Designing a nanobody against the phosphocarrier protein HPr

The chemical problem at this site is to cover a surface made mostly of β-strands, where a few nonpolar side chains lie among threonines, amides and charged groups. A binder must bury the nonpolar parts while replacing the hydrogen bonds that the polar parts make with water. The target is the bacterial phosphocarrier protein HPr, and the binder is a nanobody (VHH) of 121 residues.

Target sequence: MQQNFVRIQNEVGLHARPAAQFVKLAKRFNSKVTVTYNGKIVDAKSLVRLLSIGAGKDAEIEITTDGIDEQEAASSLVGLIQNNFIEK

Starting design: QVQLVESGGGLVQAGGSLRLSCAASGFTFSRYSMHWYRQAPGKEREWVAAIPKDGGSTHYADSVKGRFTISRDNAKNTVYLQMNSLKPEDTAVYYCNVALVRPGEPPEAYWGQGTQVTVSS

The two are predicted to dock like this:
């Protein structure tokens, strides 16, 4: 199990297109993926649940990945956020 | 049954120090990061600090950086918050928290009962 803190720097946070990009990327991995913010923890493979966490600009979130590909999932999801949701 | 029990709160003068403890049971403590939150009267609960499962890179809210230190003892299933240079604005109930991620279950957050910290001016 991997747990990584990351600060959200984009203006809208984990909303709209950035949230959809995060969910799409998370779904590519076998590992369970959750996001913790402000005392809430949600399944990051569910767009509805991820939107409910209310993580805006400057939010410090914790990404938890647990499974066979947990390291790759963590690196990819942290990287997406650190690159301000710029897909490559 | 998950239990988190905070202790070490009290009344202290501004500039003073307190050390909070949170005794954890009912889950594999060494598997999870642990968090401290606080709630002042009439305000929403705010995040204070987090510590990874191995005690490595600690994280703090900007309002407490340089004054508070989170630590853990995995052999004792205990997380600590050392609070130095206390200010009246630090007055709150302090909670420890864990988010459990278990196979086949929805993720779930657990809270202790809290411990009161009061900082007099």
């Amino acid at each position: 199990m991997q747990q990584n803190f990351v600060r959200i720097q984009n203006e809208v946070g984990l909303h709209a297109r950035p949230a959809a990009q995060f969910v799409k990327l998370a779904k590519r991995f076998n590992s369970k993926v959750t996001v913790t913010y402000n005392g809430k923890i949600v399944d990051a493979k569910s767009l509805v649940r991820l939107l409910s966490i209310g993580a805006g600009k400057d939010a410090e979130i914790e990404i938890t990945t647990d499974g066979i590909d947990e390291q790759e999932a963590a690196s990819s999801l942290v990287g997406l956020i650190q690159n301000n949701f710029i897909e490559k | 049954q998950v239990q988190l029990v905070e202790s070490g709160g009290g009344l202290v003068q501004a500039g003073g120090s307190l050390r909070l403890s949170c005794a954890a049971s009912g889950f594999t403590f060494s598997r999870y990061s642990m968090h401290w939150y606080r709630q002042a009267p009439g305000k929403e609960r705010e995040w204070v600090a987090a510590i990874p499962k191995d005690g490595g890179s600690t994280h703090y809210a900007d309002s407490v950086k340089g004054r508070f230190t989170i630590s853990r003892d995995n052999a004792k299933n205990t997380v600590y918050l050392q609070m130095n240079s206390l200010k009246p604005e630090d007055t709150a109930v302090y909670y420890c928290n864990v988010a459990l991620v278990r196979p086949g279950e929805p993720p779930e957050a657990y809270w202790g009962q809290g411990t009161q910290v009061t900082v007099s001016s």

All structures and binding effects described here are computed, and none is measured. Residues are numbered sequentially along each chain, without an antibody numbering scheme. Each trial applies mutations to the best binder so far, called the working design, and is compared with it.

Trial 1. R31W, Y32R and H35S alter CDR1, where R31 forms a salt bridge with target D66, Y32 rests on target M1, and H35 touches target F5 and hydrogen-bonds to target E62. With these in place, the binder is predicted to fall far short of the working design. No reliable bound arrangement emerges, and the set is dropped. Removing a charge pair and two rings together may be too disruptive, though no single mutation can be blamed.

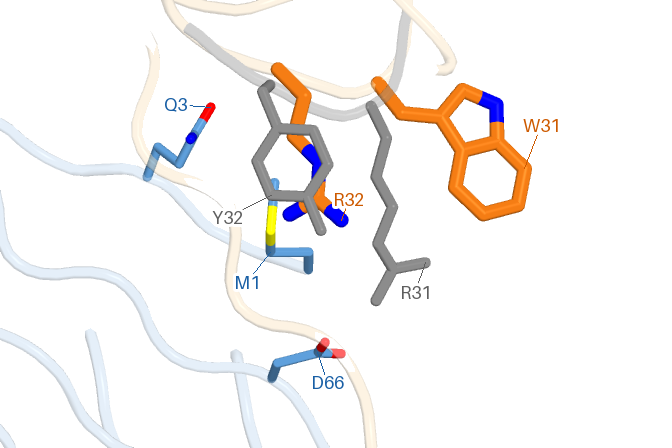
Binder Y32R and R31W near target M1, Q3 and D66, with old side chains gray, new ones orange and target residues blue. Throughout, dashed lines are the polar contacts of just the one model drawn; the text goes by what most predictions agree on, which may be fewer bonds.

Trial 2. R31K, S33K and H35M again involve the partners of target D66, F5 and E62, now including S33, which hydrogen-bonds to target Q3 and E62. The prediction is a much worse binder, and the set is discarded. The model cannot place it with confidence. Position 31 stays positive, but a long lysine and a methionine probably cannot reproduce the short polar links of serine and histidine.

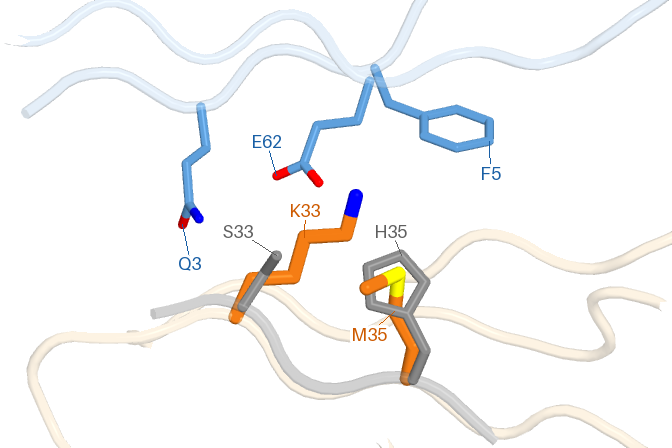
Binder S33K and H35M near target Q3, F5 and E62.

Trial 3. R31Q, H59F and V101T span all three CDRs. R31 pairs with target D66, H59 lies against target F5, and V101 covers target K32, T34 and T64. Once mutated, the binder is expected to bind far more loosely, so none is kept. Its position on the target becomes uncertain. Loss of the charge at 31 or a hydroxyl in the nonpolar contact at 101 could each contribute.

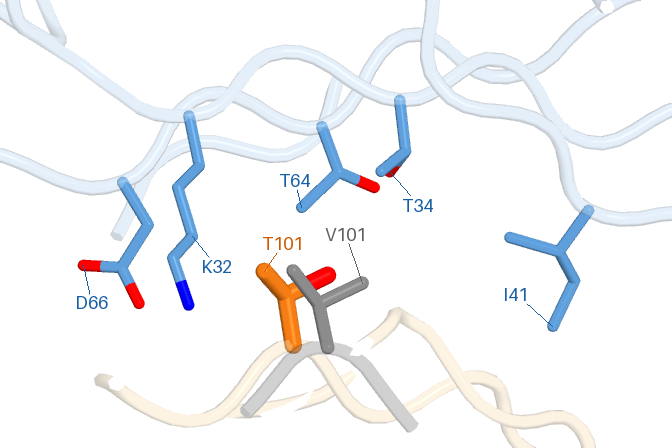
Binder V101T near target K32, T34, I41, T64 and D66.

Trial 4. R102E and A109M lie in CDR3, where R102 makes a backbone hydrogen bond to target K32 and A109 grazes target G39 and I41. With both in place, the binder appears in the model to outbind the working design, and both are carried forward. E102 retains the backbone bond and M109 settles onto G39 and I41, although binder P107 loses target V42. Added burial is a plausible cause, as is an acid near the target lysine.

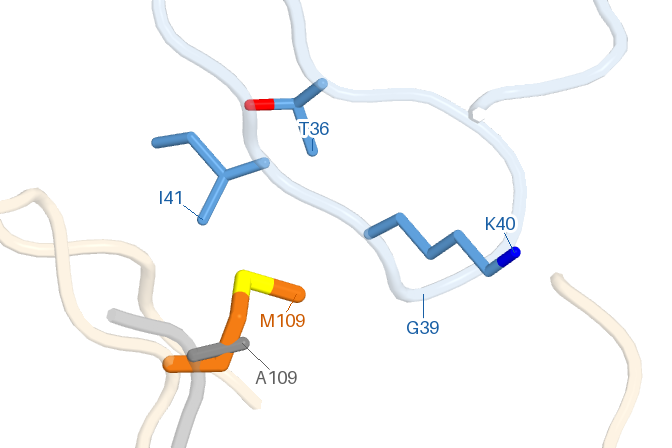
Binder A109M near target T36, G39, K40 and I41.

Trial 5. R31N, Y32R and A50V replace R31, now only brushing target M1, Q3 and D66, along with Y32 on target M1 and CDR2 residue A50 on target F5. The computed verdict is a far worse binder, and the set is rejected. No dependable complex is found. Y32R recurs from trial 1, which casts suspicion on it, but valine might also crowd F5.

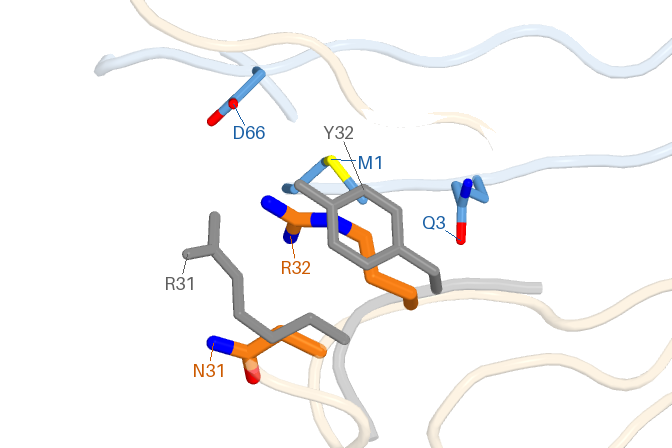
Binder R31N and Y32R near target M1, Q3 and D66.

Trial 6. A99G removes a CDR3 methyl group that sits against target I41. After this change the binder is predicted to bind more tightly, and G99 joins the working design. Glycine hardly reaches I41, so the contacts do not explain the gain. Extra room or backbone freedom may help the loop settle.

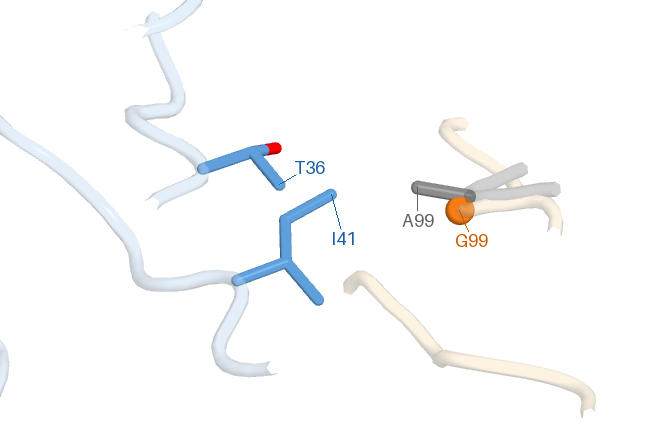
Binder A99G near target T36 and I41.

Trial 7. Y32H, S33N and A50V change the residues that meet, respectively, target M1, target Q3 and E62, and target F5. With these in place, the modelled binder badly underperforms the working design, which stands. Docking is again uncertain. The new side chains at 33 and 50 are both larger, so crowding is possible, but it cannot be separated from the loss of tyrosine.

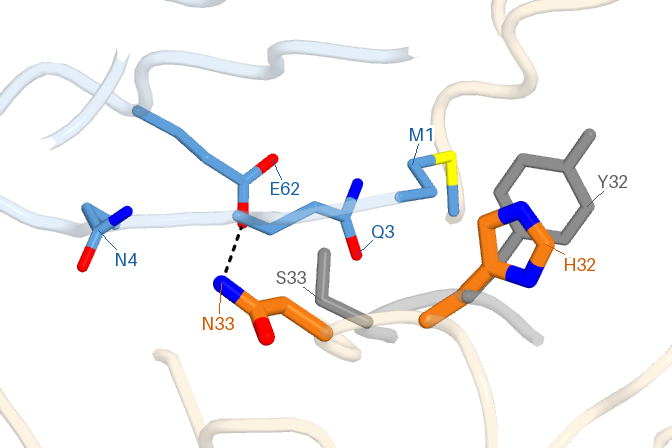
Binder S33N and Y32H near target M1, Q3, N4 and E62.

Trial 8. V101A and M109A shorten two CDR3 side chains. V101 covers target K32, T34 and T64, while M109 spans target T36, G39, K40 and I41. The pair is predicted to give a worse binder and is not retained. Both alanines make only glancing contact, while binder R31 loses target M1 and binder S33 loses its backbone bond to target Q3. Reduced nonpolar burial is the likely cost.

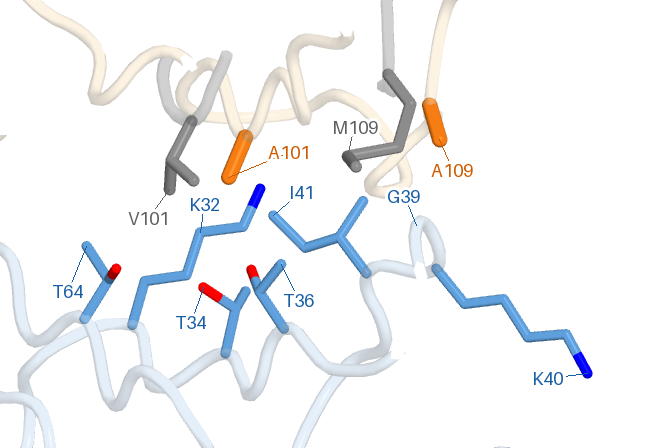
Binder V101A and M109A near target K32, T34, T36, G39, K40, I41 and T64.

Trial 9. H59F replaces a CDR2 histidine that touches target F5 and, in this working design, hydrogen-bonds to target E60. Once substituted, the binder is expected to bind more loosely, so histidine stays. F59 still contacts F5 but has no donor for E60, suggesting that this position benefits from a ring with polar atoms.

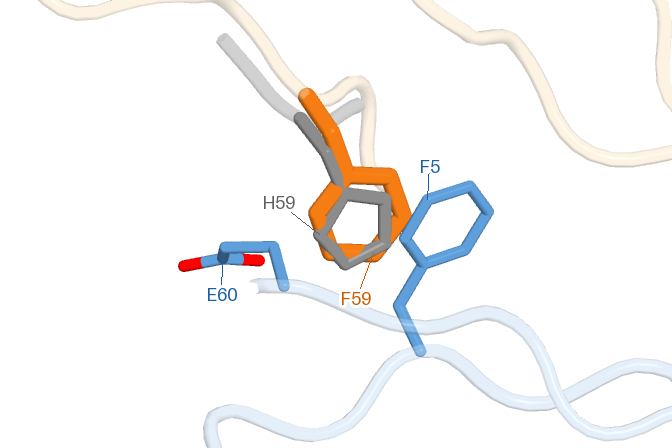
Binder H59F near target F5 and E60.

Trial 10. P106W exchanges a CDR3 proline that only skims target K32. With tryptophan in place, the binder is predicted to underperform the working design, and proline remains. W106 reaches target R49, but binder V101 loses target T64 and binder R31 loses target M1. The new contact seems to come at the price of shifting the binder, perhaps because proline helps shape the loop.

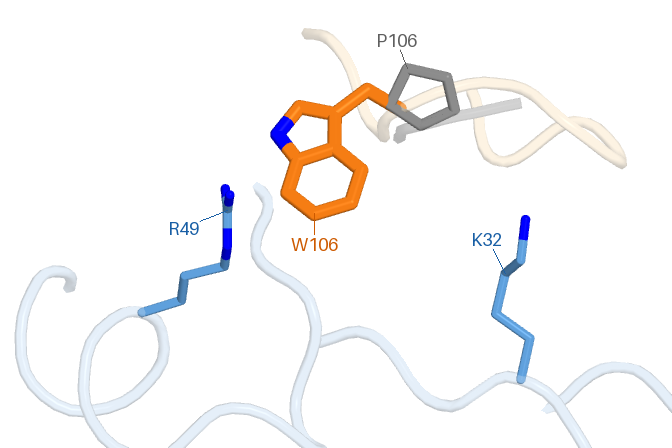
Binder P106W near target K32 and R49.

Trial 11. S33T adds a methyl group to the CDR1 serine that hydrogen-bonds to target Q3 and E62. The calculation points to a worse binder, and serine is kept. T33 preserves those bonds and adds packing against target F5 and E62, but binder H59 loses its bond to target E60. Even this small addition may nudge the neighbouring contacts out of alignment.

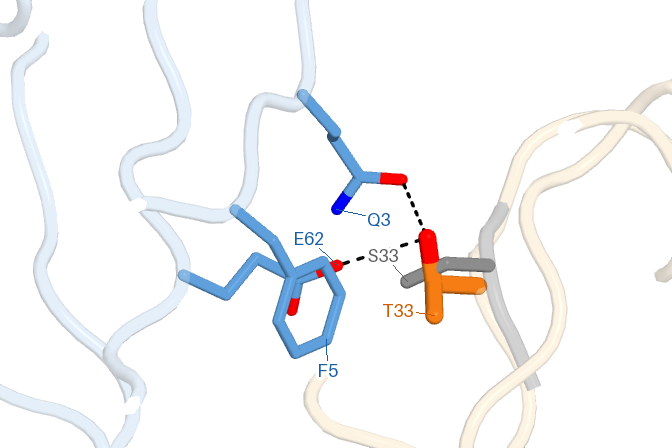
Binder S33T near target Q3, F5 and E62.

Trial 12. G56S in CDR2 accompanies N97Y and M109A in CDR3. Neither G56 nor N97 has a lasting target contact, whereas M109 lies across target T36, G39, K40 and I41. Once these are introduced, the binder is predicted to bind more tightly, and all three are adopted. Y97 covers T36 and G39 and hydrogen-bonds to the G39 backbone, A109 keeps only light contact, and S56 has no steady partner. Tyrosine plausibly takes over part of the methionine's patch and adds a polar anchor, although the trial does not isolate it.

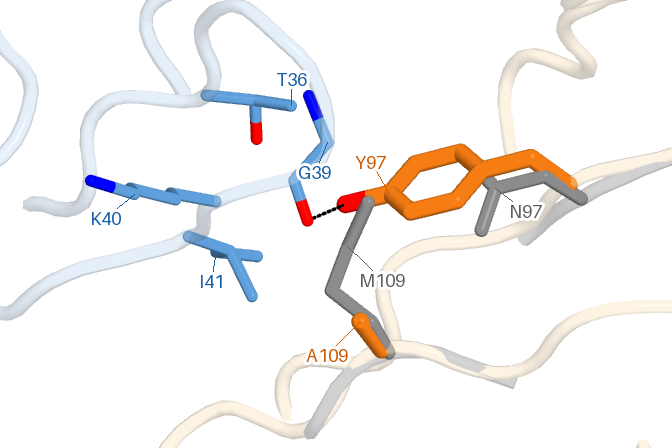
Binder M109A and N97Y near target T36, G39, K40 and I41.

Trial 13. R31K, S33R and Y97L alter both ends of the interface. R31 brushes target M1 and Q3, S33 bonds to target Q3 and E62 and touches target F5, and Y97 holds target T36 and G39. With these in place, predicted binding falls far below that of the working design, and the set is dropped. No trustworthy placement results. Arginine probably overfills the serine's space, and leucine cannot supply the tyrosine's hydrogen bond.

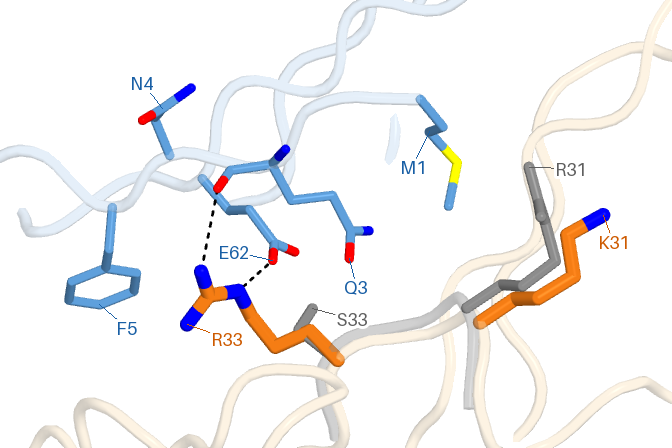
Binder S33R and R31K near target M1, Q3, N4, F5 and E62.

Trial 14. Y97E alone replaces the ring that covers target T36 and G39 and bonds to the G39 backbone. The prediction is a much worse binder, so tyrosine stays. The model no longer settles on a bound geometry. Since earlier designs dock with asparagine here, loss of the ring may be only part of the cause, and burying a charge is a likely further penalty.

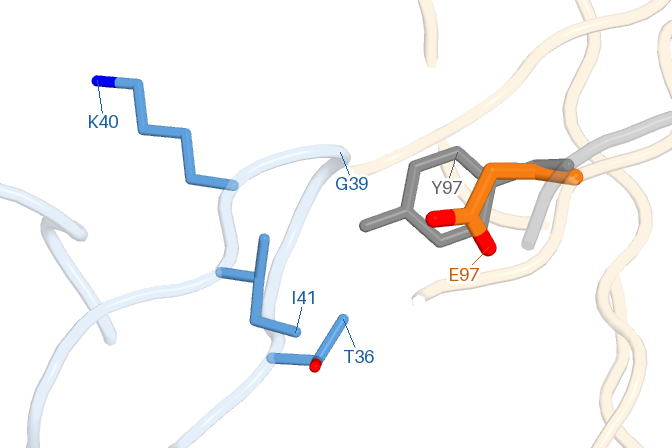
Binder Y97E near target T36, G39, K40 and I41.

Trial 15. D54N, V101I and E102R change a CDR2 residue with no stable contact, the valine on target K32, T34 and T64, and the glutamate whose backbone bonds to target K32. Once mutated, the binder is expected to bind more tightly, and all three are carried forward. I101 additionally reaches target I41, R102 keeps the backbone bond, and N54 has no steady partner. Binder R31 and K53 gain backbone bonds to target Q3, against which K53 also packs, while binder S33 loses its own. Fuller packing at 101 is a reasonable explanation, but the credit belongs to the set.

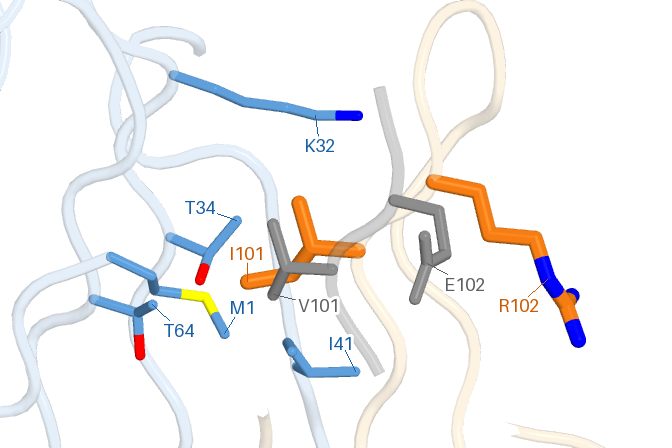
Binder V101I and E102R near target M1, K32, T34, I41 and T64.

Trial 16. R31D, G99S and R102L replace R31, which has a backbone bond to target Q3 and a salt bridge to target D66, G99 beside target I41, and R102, backbone-bonded to target K32. With these in place, the modelled binder greatly underperforms the working design, which is retained. D31 and L102 lose those bonds, and S99 presses on I41. Binder K53 loses Q3 and binder Y97 loses its bond to target G39, although binder S33 regains its backbone bond to Q3. Repulsion between D31 and D66 and crowding at 99 could both contribute.

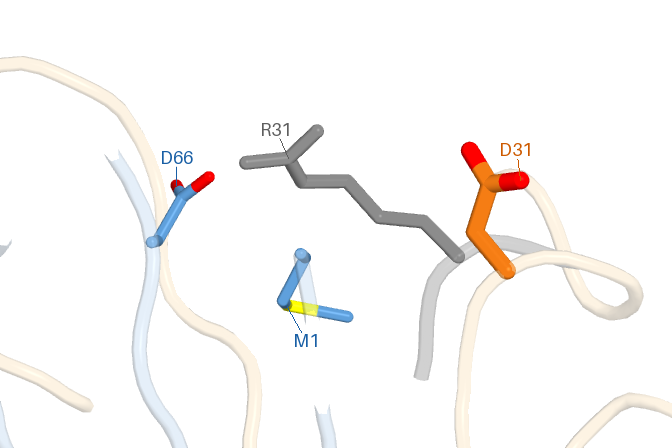
Binder R31D near target M1 and D66.

Trial 17. A50P replaces the CDR2 alanine lying against target F5. The computed result is a worse binder, and alanine is kept. P50 still touches F5, but binder H35 no longer does, and binder R31 and K53 lose their backbone bonds to target Q3. Proline may distort the strand that positions these contacts.

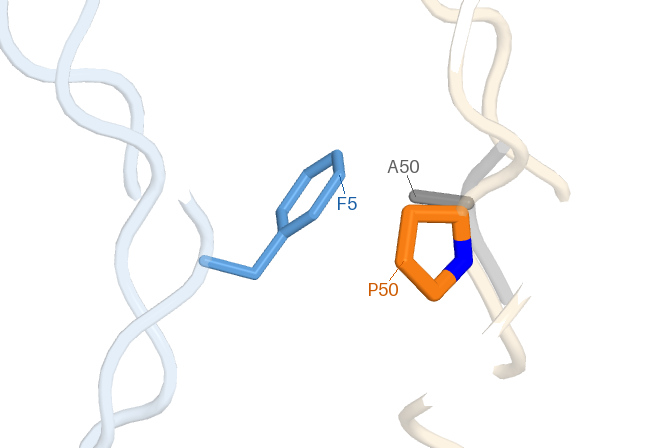
Binder A50P near target F5.

Trial 18. Y97N and I101V restore two starting residues in CDR3, replacing the tyrosine on target T36 and G39 and the isoleucine on target K32, T34, I41 and T64. After these reversions the binder is predicted to bind far more loosely, and neither is kept. N97 scarcely meets G39, and V101 retains only K32 and T34. Binder Y32 also loses target M1, and binder E105 its backbone bond to K32. The larger side chains appear to support the wider interface, though their shares are unresolved.

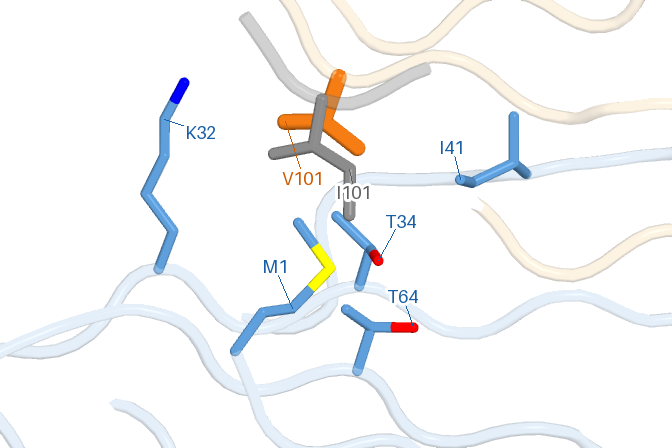
Binder I101V near target M1, K32, T34, I41 and T64.

The best design overall comes from trial 15 and is predicted to bind far better than the start, with a confidently modelled interface. Its net mutations are D54N, G56S, N97Y, A99G and V101I.

Final design: QVQLVESGGGLVQAGGSLRLSCAASGFTFSRYSMHWYRQAPGKEREWVAAIPKNGSSTHYADSVKGRFTISRDNAKNTVYLQMNSLKPEDTAVYYCYVGLIRPGEPPEAYWGQGTQVTVSS

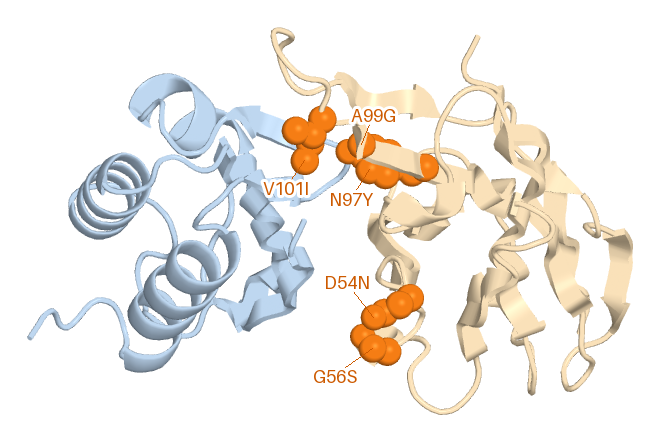
The whole final complex, with the target pale blue, the binder pale orange and side chains that differ from the start as orange spheres.

Against this target, the predictions favor a CDR3 that covers the strand surface closely. This means a tyrosine at binder position 97 to cover target T36 and bond to the G39 backbone, glycine at 99, and a branched nonpolar residue at 101, preferably isoleucine, across target K32, T34, I41 and T64. Binder P107 and framework Y37 and W111 complete this side of the interface. Position 102 bonds to target K32 through its backbone and accommodates either arginine or glutamate.

Around target M1, Q3, F5 and E62, the predictions favor the starting chemistry: binder R31 within reach of target D66, Y32 on M1, a small hydroxyl at 33, histidines at 35 and 59, and alanine at 50, with K53 bonding to M1 and Q3. Several of these preferences rest only on combined mutations. Single mutations argue against glutamate at 97, threonine at 33, proline at 50, phenylalanine at 59 and tryptophan at 106. Across these models, added contact is a poor bargain when it displaces the interactions around it.